Student: The target is the archaeal DNA-directed RNA polymerase subunit Rpo11: MEIKVLENEKNRLRFEIVGGSHTLANMITKELWNEGDVTVSGYNLMHPQTQNIVILLETTKKDPKKVLLETLSSIKKKNTEFKTQFAKAMK

The starting antibody Fv, with its heavy chain (HC) and light chain (LC) each numbered sequentially, is: VH: QITLKESGPTLVKPTQTLTLTCTVSGFSLTGYHVHWIRQPPGKALEWLGVIFYNGRKKYNAAFMSRLTITKDNSKNQVVLTMNNMDPVDTATYYCARLFGGPTDEWYWGQGTLVTVSS VL: DIQMTQSPSSLSASVGDRVTITCKASQDILDYLAWYQQKPGKAPKLLIEDVSSRATGVPDRFSGSGYGTDFTFTISSLQPEDIATYFCQQYKKNPWTFGQGTKLEIK

The predicted pose of the binder on its target:
């Protein structure tokens, strides 16, 4: 997986995930949309055969890079919680 | 001079549909987001939703089934429509341009009190 | 939804006093917190955003601190014109939610 930054502005971040997936992009952009400061969150499949995904993130006030990293941490926390709860249920 | 002004009925009967118009001046709706927020008498503010500069919207899930926000960029108008009004919806309704822009300035309308009663 | 709970709900203080108001979020909101002032019959006025950043034209006597779930708003030396209701707001998640307010009066 490789990240290529295409646009990096005060309230706008556009980047490509080389070797990404539709599932990963959908999860990230939907979680970003739940952020109160996010005004645009979406992705396009640029090369269906190679799974090159471009994500666009726009914010009202916060730095989009900060918002993205915070969102990725939130996804990680949700995954950890699911793992913990599933292990508990199997006891 | 940036202004937002709410206009519409001040008295609505239960079950009726409320339509409020926010008329903006001093800025373009193609560059800024407009929020709708209400305040029941003596209670906390409640965020209703937002229409973004590009026309996308977010709604508070508690109102989503009966709330619509639209705009007309050429008329400088943002419209709130809320169906099936109930006495608990009695509140002062504000439109506002919050956060953003080069000046860190935010602008609220003066608000309009909407009373829902028979 | 993220619930914002303020304390106290009302308070009375003298000119020159230090006033402290707290706000607690039901979930981690990092630093996505703003403080507002609202005078009777008027629209709210933004005082502080990002926990501690004063809005343009807001006097230095207004300050904020905190992170995560526990936040504090302080008026270092109360002035007569500071009579108002003060409330916090989170903008980390939609819907944006507001504290119930703290009514501040002068003795």
């Amino acid at each position: 997986m490789e990240i290529k930054v295409l646009e990096n502005e005060k309230n706008r971040l556009r980047f490509e995930i080389v070797g990404g997936s539709h599932t990963l992009a959908n999860m990230i952009t939907k979680e970003l949309w739940n952020e109160g400061d996010v005004t645009v969150s979406g992705y396009n499949l640029m090369h269906p055969q190679t799974q090159n995904i471009v994500i666009l993130l726009e914010t009202t006030k916060k730095d989009p890079k900060k918002v993205l990293l915070e969102t990725l941490s939130s996804i990680k926390k949700k995954n950890t919680e699911f793992k913990t709860q599933f292990a508990k249920a199997m006891k | 001079q940036i202004t937002l002004k709410e206009s519409g009925p001040t008295l609505v009967k239960p079950t009726q549909t409320l339509t409020l118009t926010c008329t903006v001046s001093g800025f373009s709706l193609t560059g800024y987001h407009v929020h709708w927020i209400r305040q029941p008498p003596g209670k906390a503010l409640e965020w209703l939703g937002v229409i973004f500069y590009n026309g996308r919207k977010k709604y508070n899930a508690a109102f989503m089934s009966r709330l619509t926000i639209t705009k007309d960029n050429s008329k400088n108008q943002v419209v709130l429509t809320m169906n099936n009004m109930d006495p608990v919806d009695t509140a002062t309704y504000y439109c506002a341009r919050l956060f953003g822009g080069p000046t860190d300035e935010w602008y609220w309308g003066q608000g309009t009190l909407v009373t829902v009663s028979s | 939804d993220i619930q914002m709970t303020q304390s106290p709900s009302s308070l009375s203080a003298s000119v020159g006093d230090r006033v402290t108001i707290t706000c607690k979020a039901s979930q981690d909101i990092l630093d996505y917190l703003a403080w507002y002032q609202q005078k009777p019959g008027k629209a709210p006025k933004l005082l502080i955003e990002d926990v501690s950043s004063r809005a343009t034209g807001v006097p230095d006597r207004f300050s904020g601190s905190g992170y995560g779930t526990d936040f504090t708003f302080t008026i270092s030396s109360l002035q007569p014109e500071d009579i108002a209701t003060y409330f916090c707001q989170q903008y980390k998640k939609n819907p944006w939610t507001f504290g119930q307010g703290t009514k501040l009066e002068i003795k």

Tutor: The structures, and every judgment of whether binding rises, falls or holds, are computed rather than measured.

Student: What happens in the first round, with LC D31L and Y32H in CDR-L1?

Tutor: The pair scores far below the start. LC Asp31 forms salt bridges with target Lys62 and Lys66, despite sitting near the like charge of Glu70. LC Tyr32 rests against target Lys62 and Glu70 and hydrogen-bonds to the latter. The variant cannot be placed reliably, so losing those polar contacts is only a plausible explanation.

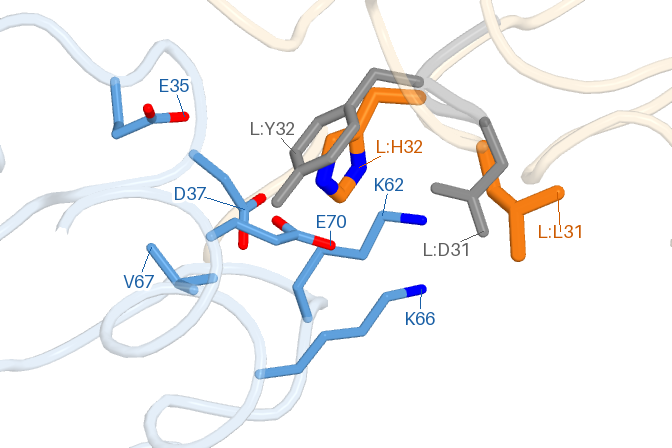
LC D31L and Y32H are overlaid on the earlier pose, with old side chains gray, new ones orange and target residues, including Lys62, Lys66 and Glu70, blue. Only one of the repeated predictions is pictured each time, with dashes for its possible hydrogen bonds; the text counts only contacts that most of the models share.

Student: And HC F52Q with K58H, in CDR-H2?

Tutor: That is expected to hurt, so the start remains the current lead. HC Phe52 lies against target Trp33 and Thr39, while HC Lys58 touches that tryptophan and hydrogen-bonds to the target backbone at Trp33, Glu35 and Val38. The new pose is again uncertain, and neither mutation can be blamed alone.

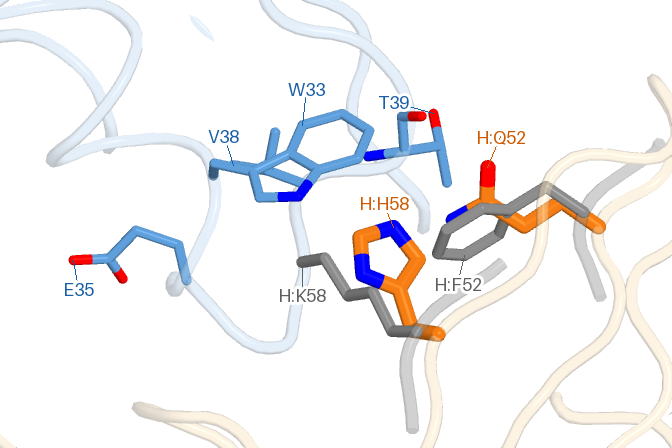
HC F52Q and K58H appear with target Trp33, Glu35, Val38 and Thr39.

Student: How does LC L30Y, in CDR-L1, fare?

Tutor: It scores far above the start and becomes the current lead. Both leucine and tyrosine lean on Glu70, in a target helix, but with tyrosine present, LC Lys92 gains a salt bridge to that glutamate. The broad ring may hold Glu70 where the lysine can reach it.

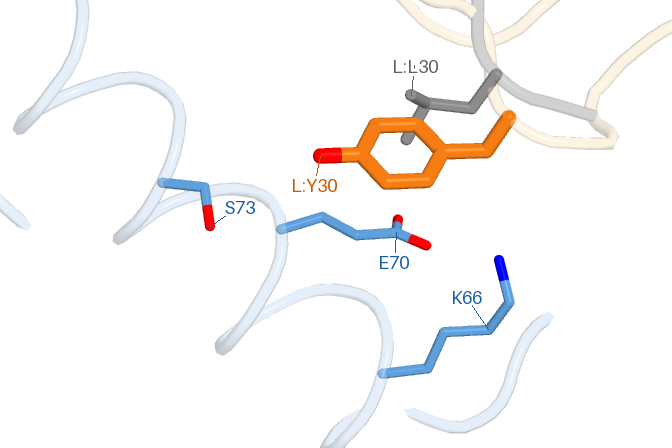
LC L30Y is shown beside target Lys66, Glu70 and Ser73.

Student: What about HC F52L on that background?

Tutor: It is computed to be favorable and is carried forward. Leucine keeps the packing against target Trp33 and Thr39. Meanwhile HC His33 gains a hydrogen bond to target Thr60 and HC Asn54 gains one to the backbone of target Thr39, though HC Phe99 eases off target Lys61. A smaller hydrophobic side chain perhaps lets the neighboring loops settle.

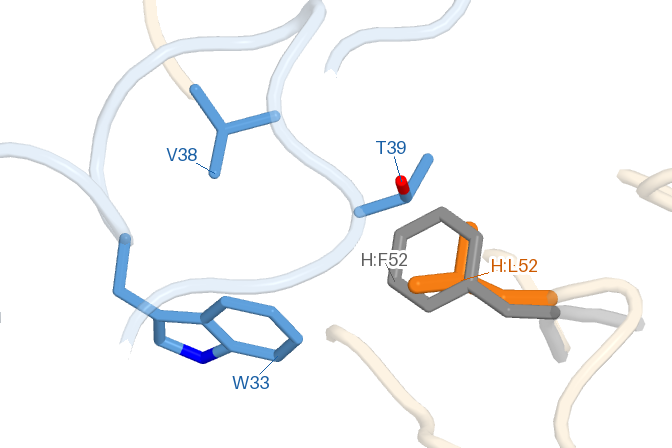
HC F52L is drawn with target Trp33, Val38 and Thr39.

Student: Suppose LC Y30A and Y32H come together.

Tutor: They are expected to hurt badly. Alanine hardly reaches target Glu70, and histidine stays against target Lys62 but gives up both the packing and the hydrogen bond with Glu70. LC Asp31 also loses its salt bridge to target Lys66. New packing between LC Trp96 and target Gly36 evidently does not compensate.

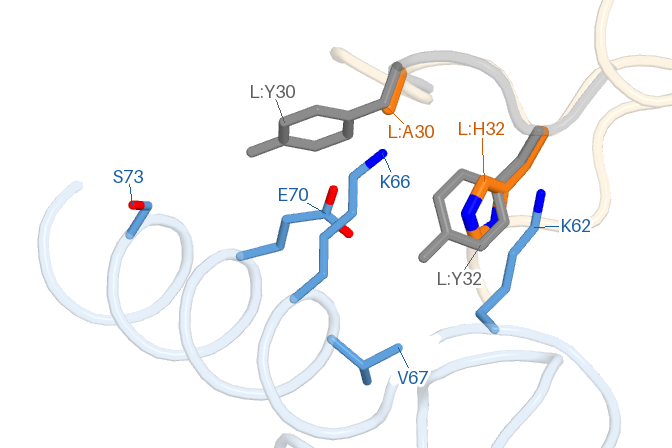
LC Y30A and Y32H appear with target Lys62, Lys66 and Glu70.

Student: What does HC K58R do?

Tutor: It scores far below the current lead. Arginine keeps the positive charge and both interactions with target Trp33, but loses the backbone hydrogen bonds to Glu35 and Val38. Lysine's compact ammonium group probably fits among these carbonyls in a way that a flat guanidinium group cannot.

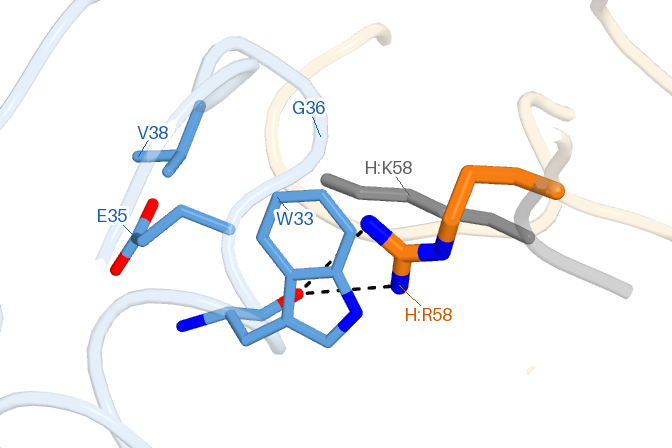
HC K58R is shown with target Trp33, Glu35, Gly36 and Val38.

Student: And HC K58F at the same position?

Tutor: This is computed to be strongly unfavorable. Phenylalanine still lies against target Trp33, but its ring has no donor for the backbone hydrogen bonds, and all of them disappear. Covering the tryptophan seems to be only part of this position's job.

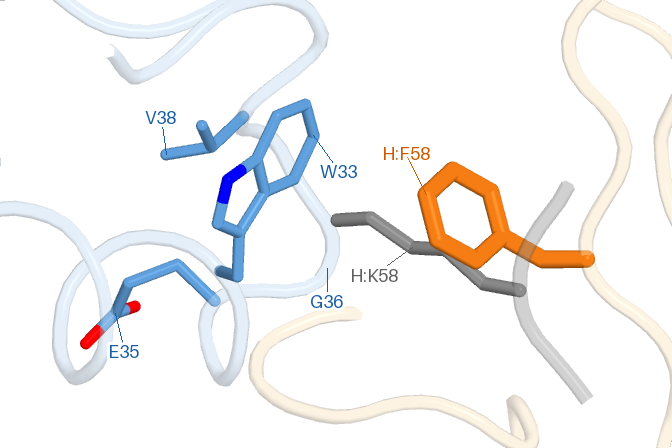
HC K58F appears beside target Trp33, Glu35, Gly36 and Val38.

Student: How about HC R56L, also in CDR-H2?

Tutor: It scores about level with the current lead and is not kept. Leucine takes over arginine's packing against target Trp33, while HC Leu52 loses its own contact there. The positive charge appears dispensable.

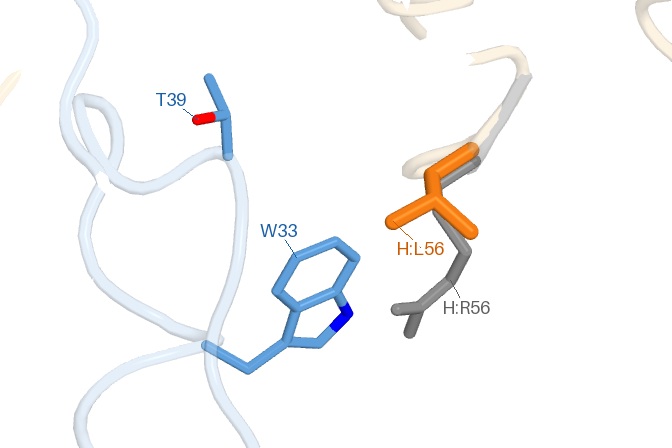
HC R56L is drawn with target Trp33 and Thr39.

Student: What comes of pairing HC R56W with LC D31Q?

Tutor: Together they are expected to hurt a great deal. The tryptophan extends the packing from target Trp33 to Val40, but the neutral glutamine only grazes target Lys62 and forfeits the salt bridges to Lys62 and Lys66. HC Leu52 and Asn54 lose contacts too. The missing charge is a likely cause, although this round cannot separate it from the added bulk.

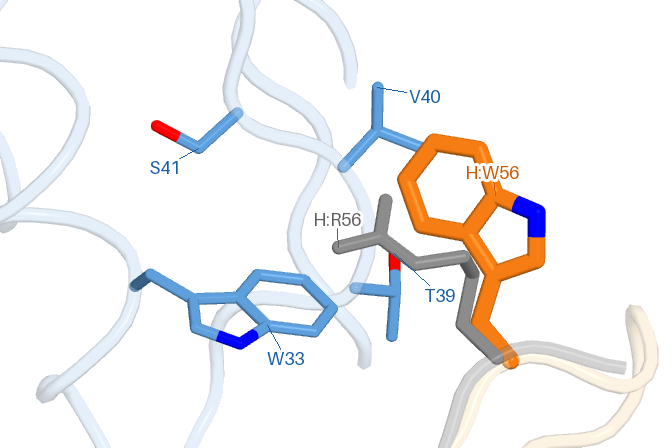
HC R56W is shown with target Trp33, Thr39 and Val40.

Student: What about HC F99D, in CDR-H3?

Tutor: It is computed to be roughly neutral, and the current lead stands. Both side chains merely brush target Thr60 and Lys61. A nearby lysine does not guarantee a salt bridge, and the aspartate forms none.

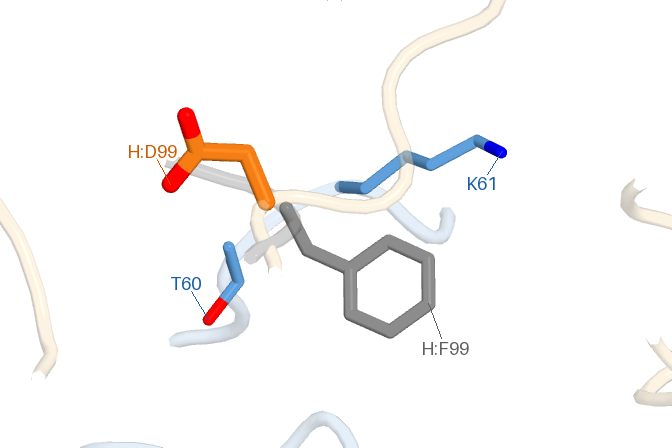
HC F99D appears near target Thr60 and Lys61.

Student: And HC H33Q, in CDR-H1, together with HC F99N?

Tutor: The pair is expected to help, and both mutations enter the current lead. Glutamine gives up histidine's packing against target Thr39 and Thr60 and its hydrogen bond to Thr60. Asparagine only skims target Asp37, Thr60 and Lys61. HC Tyr53 does gain packing against target Thr39, but the contacts explain the result poorly, and neither mutation can take sole credit.

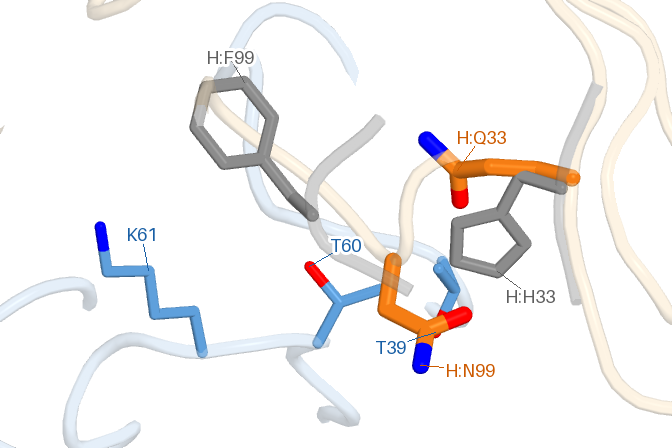
HC H33Q and F99N are drawn with target Thr39, Thr60 and Lys61.

Student: From there, what does HC Q33Y give?

Tutor: A design that scores far below the current lead. Tyrosine presses against target Thr39 and Thr60, which glutamine scarcely meets, while HC Asn54 loses its hydrogen bond to the Thr39 backbone. The large ring may crowd this region, so added contact need not be a benefit.

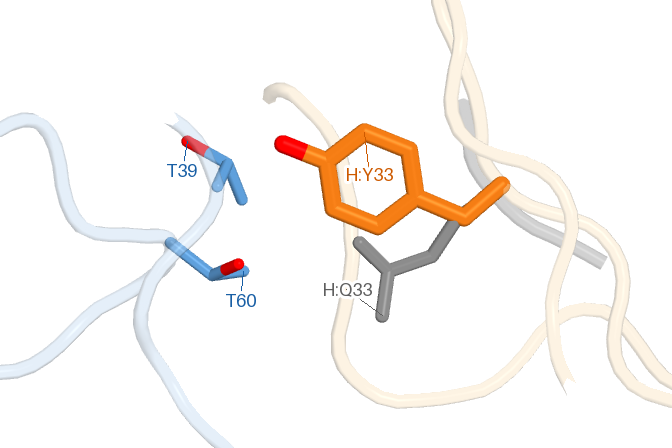
HC Q33Y is shown beside target Thr39 and Thr60.

Student: How does HC K58R behave on this newer background?

Tutor: It is again computed to be unfavorable, though less severely. Arginine retains the contacts with target Trp33 and misses the backbone of Glu35 and Val38. The same loss on two backgrounds suggests that lysine's geometry matters beyond its charge.

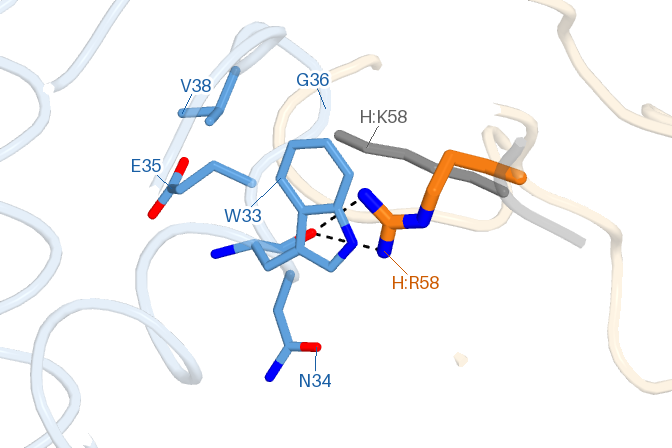
HC K58R appears with target Trp33, Asn34, Glu35 and Val38.

Student: What about HC R56D?

Tutor: Little change is expected, and arginine stays. Aspartate makes only glancing contact with target Trp33, and HC Tyr53 and Asn54 lose their contacts with target Thr39. Even charge reversal is tolerated here. It also cautions against blaming earlier setbacks on the HC Asn54 hydrogen bond alone.

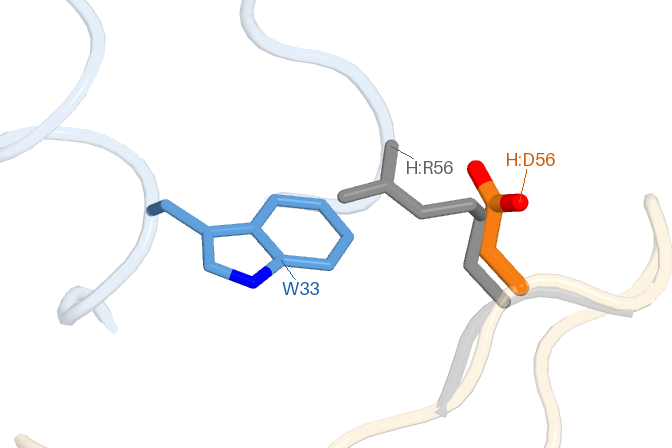
HC R56D is drawn next to target Trp33.

Student: Take HC G100S, in CDR-H3, with LC Y32F. What follows?

Tutor: The combination is computed to be highly unfavorable. Serine, like glycine, hardly meets target Thr60. Phenylalanine stays against target Lys62 but, lacking the hydroxyl, loses the hydrogen bond to Glu70, along with the packing there. The salt bridge from LC Asp31 to target Lys66 also goes. The hydroxyl is the likelier explanation, although replacing glycine could strain its loop.

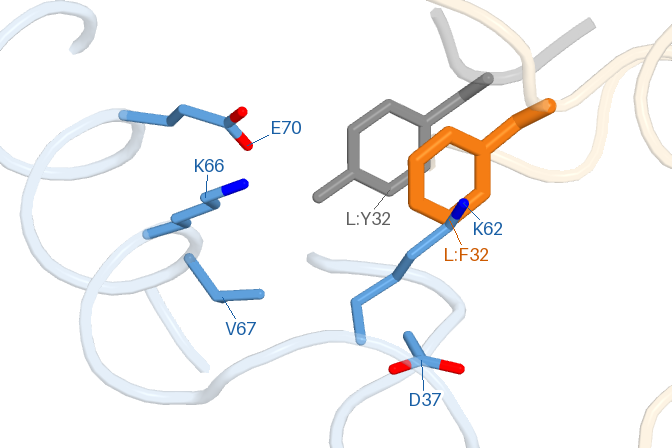
LC Y32F is shown with target Lys62, Lys66 and Glu70.

Student: And HC Q33N with the framework mutation LC E49D?

Tutor: They score about the same as the current lead, and neither is adopted. Asparagine adds a hydrogen bond to target Thr60, aspartate preserves glutamate's salt bridge to target Lys61, and LC Tyr91 gains packing against target Lys62. Both shorter side chains seem acceptable, at least together.

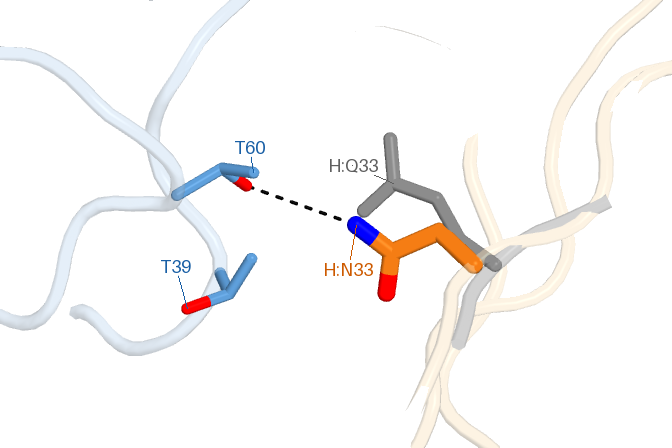
HC Q33N appears with target Thr39 and Thr60.

Student: What does HC N99H do?

Tutor: It is computed to make little difference, so asparagine remains. Histidine turns slight contacts into a hydrogen bond with target Asp37 and packing against Lys61. The cost of taking polar groups out of water may offset those gains.

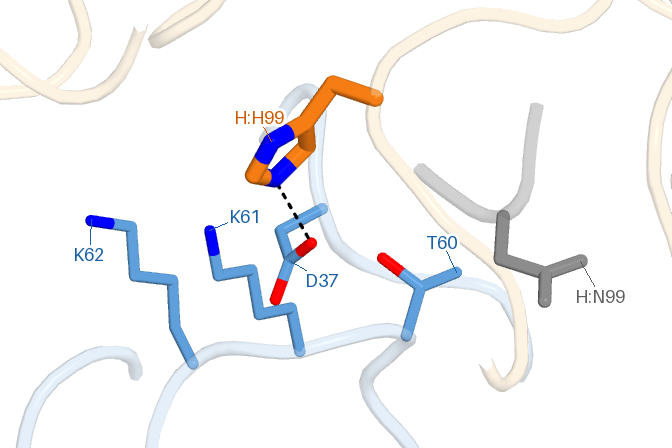
HC N99H is drawn near target Asp37, Thr60 and Lys61, with the old binder overlaid on the new pose.

Student: How about LC Y30L?

Tutor: Returning to leucine is expected to hurt considerably. It still touches target Glu70, but LC Lys92 loses packing against target Glu35 and Glu70, and LC Asp31 loses its salt bridge to target Lys66. LC Lys93 picks up packing against target Glu35, apparently without making up the difference. Tyrosine again seems to support its neighbors' contacts.

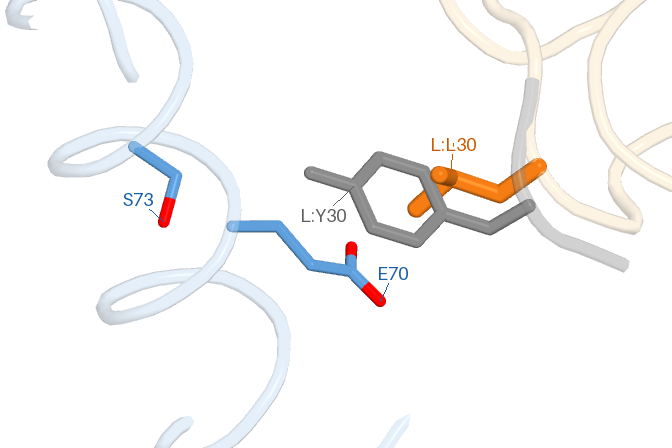
LC Y30L is shown beside target Glu70 and Ser73.

Student: Which design comes out best overall?

Tutor: The one carrying LC L30Y with HC H33Q, F52L and F99N. It scores far above the start, and its interface is predicted with confidence. Its sequence is: VH: QITLKESGPTLVKPTQTLTLTCTVSGFSLTGYQVHWIRQPPGKALEWLGVILYNGRKKYNAAFMSRLTITKDNSKNQVVLTMNNMDPVDTATYYCARLNGGPTDEWYWGQGTLVTVSS VL: DIQMTQSPSSLSASVGDRVTITCKASQDIYDYLAWYQQKPGKAPKLLIEDVSSRATGVPDRFSGSGYGTDFTFTISSLQPEDIATYFCQQYKKNPWTFGQGTKLEIK

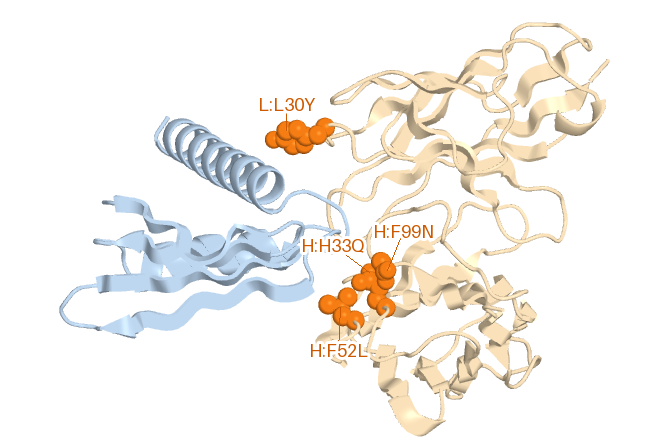
The whole final complex shows the target in pale blue and the binder in pale orange, with side chains that differ from the start as orange spheres.

Student: So what does this target want from a binder?

Tutor: The predictions favor tyrosines at LC 30 and 32 around target Glu70, the first for its broad ring and the second probably for its hydroxyl too. They also favor matched charges: LC Asp31, Glu49 and Asp50 face the target's patch of Lys61, Lys62 and Lys66, while LC Lys92 and Lys93 face its Glu31, Glu35 and Glu70. The case for LC Tyr32 and these charges rests on paired mutations or modelled contacts alone.

On the heavy chain, they favor lysine at HC 58 to bond with the target backbone at Trp33, Glu35 and Val38, and leucine at HC 52 against target Trp33 and Thr39, with HC Tyr53 hydrogen-bonding to target Glu58. A modest polar side chain appears to suit HC 33, while HC 56 and 99 tolerate varied chemistry.

They argue against replacing HC Lys58, even with arginine, putting tyrosine at HC 33, or shrinking LC Tyr30, and probably against removing the charge of LC Asp31 or the hydroxyl of LC Tyr32.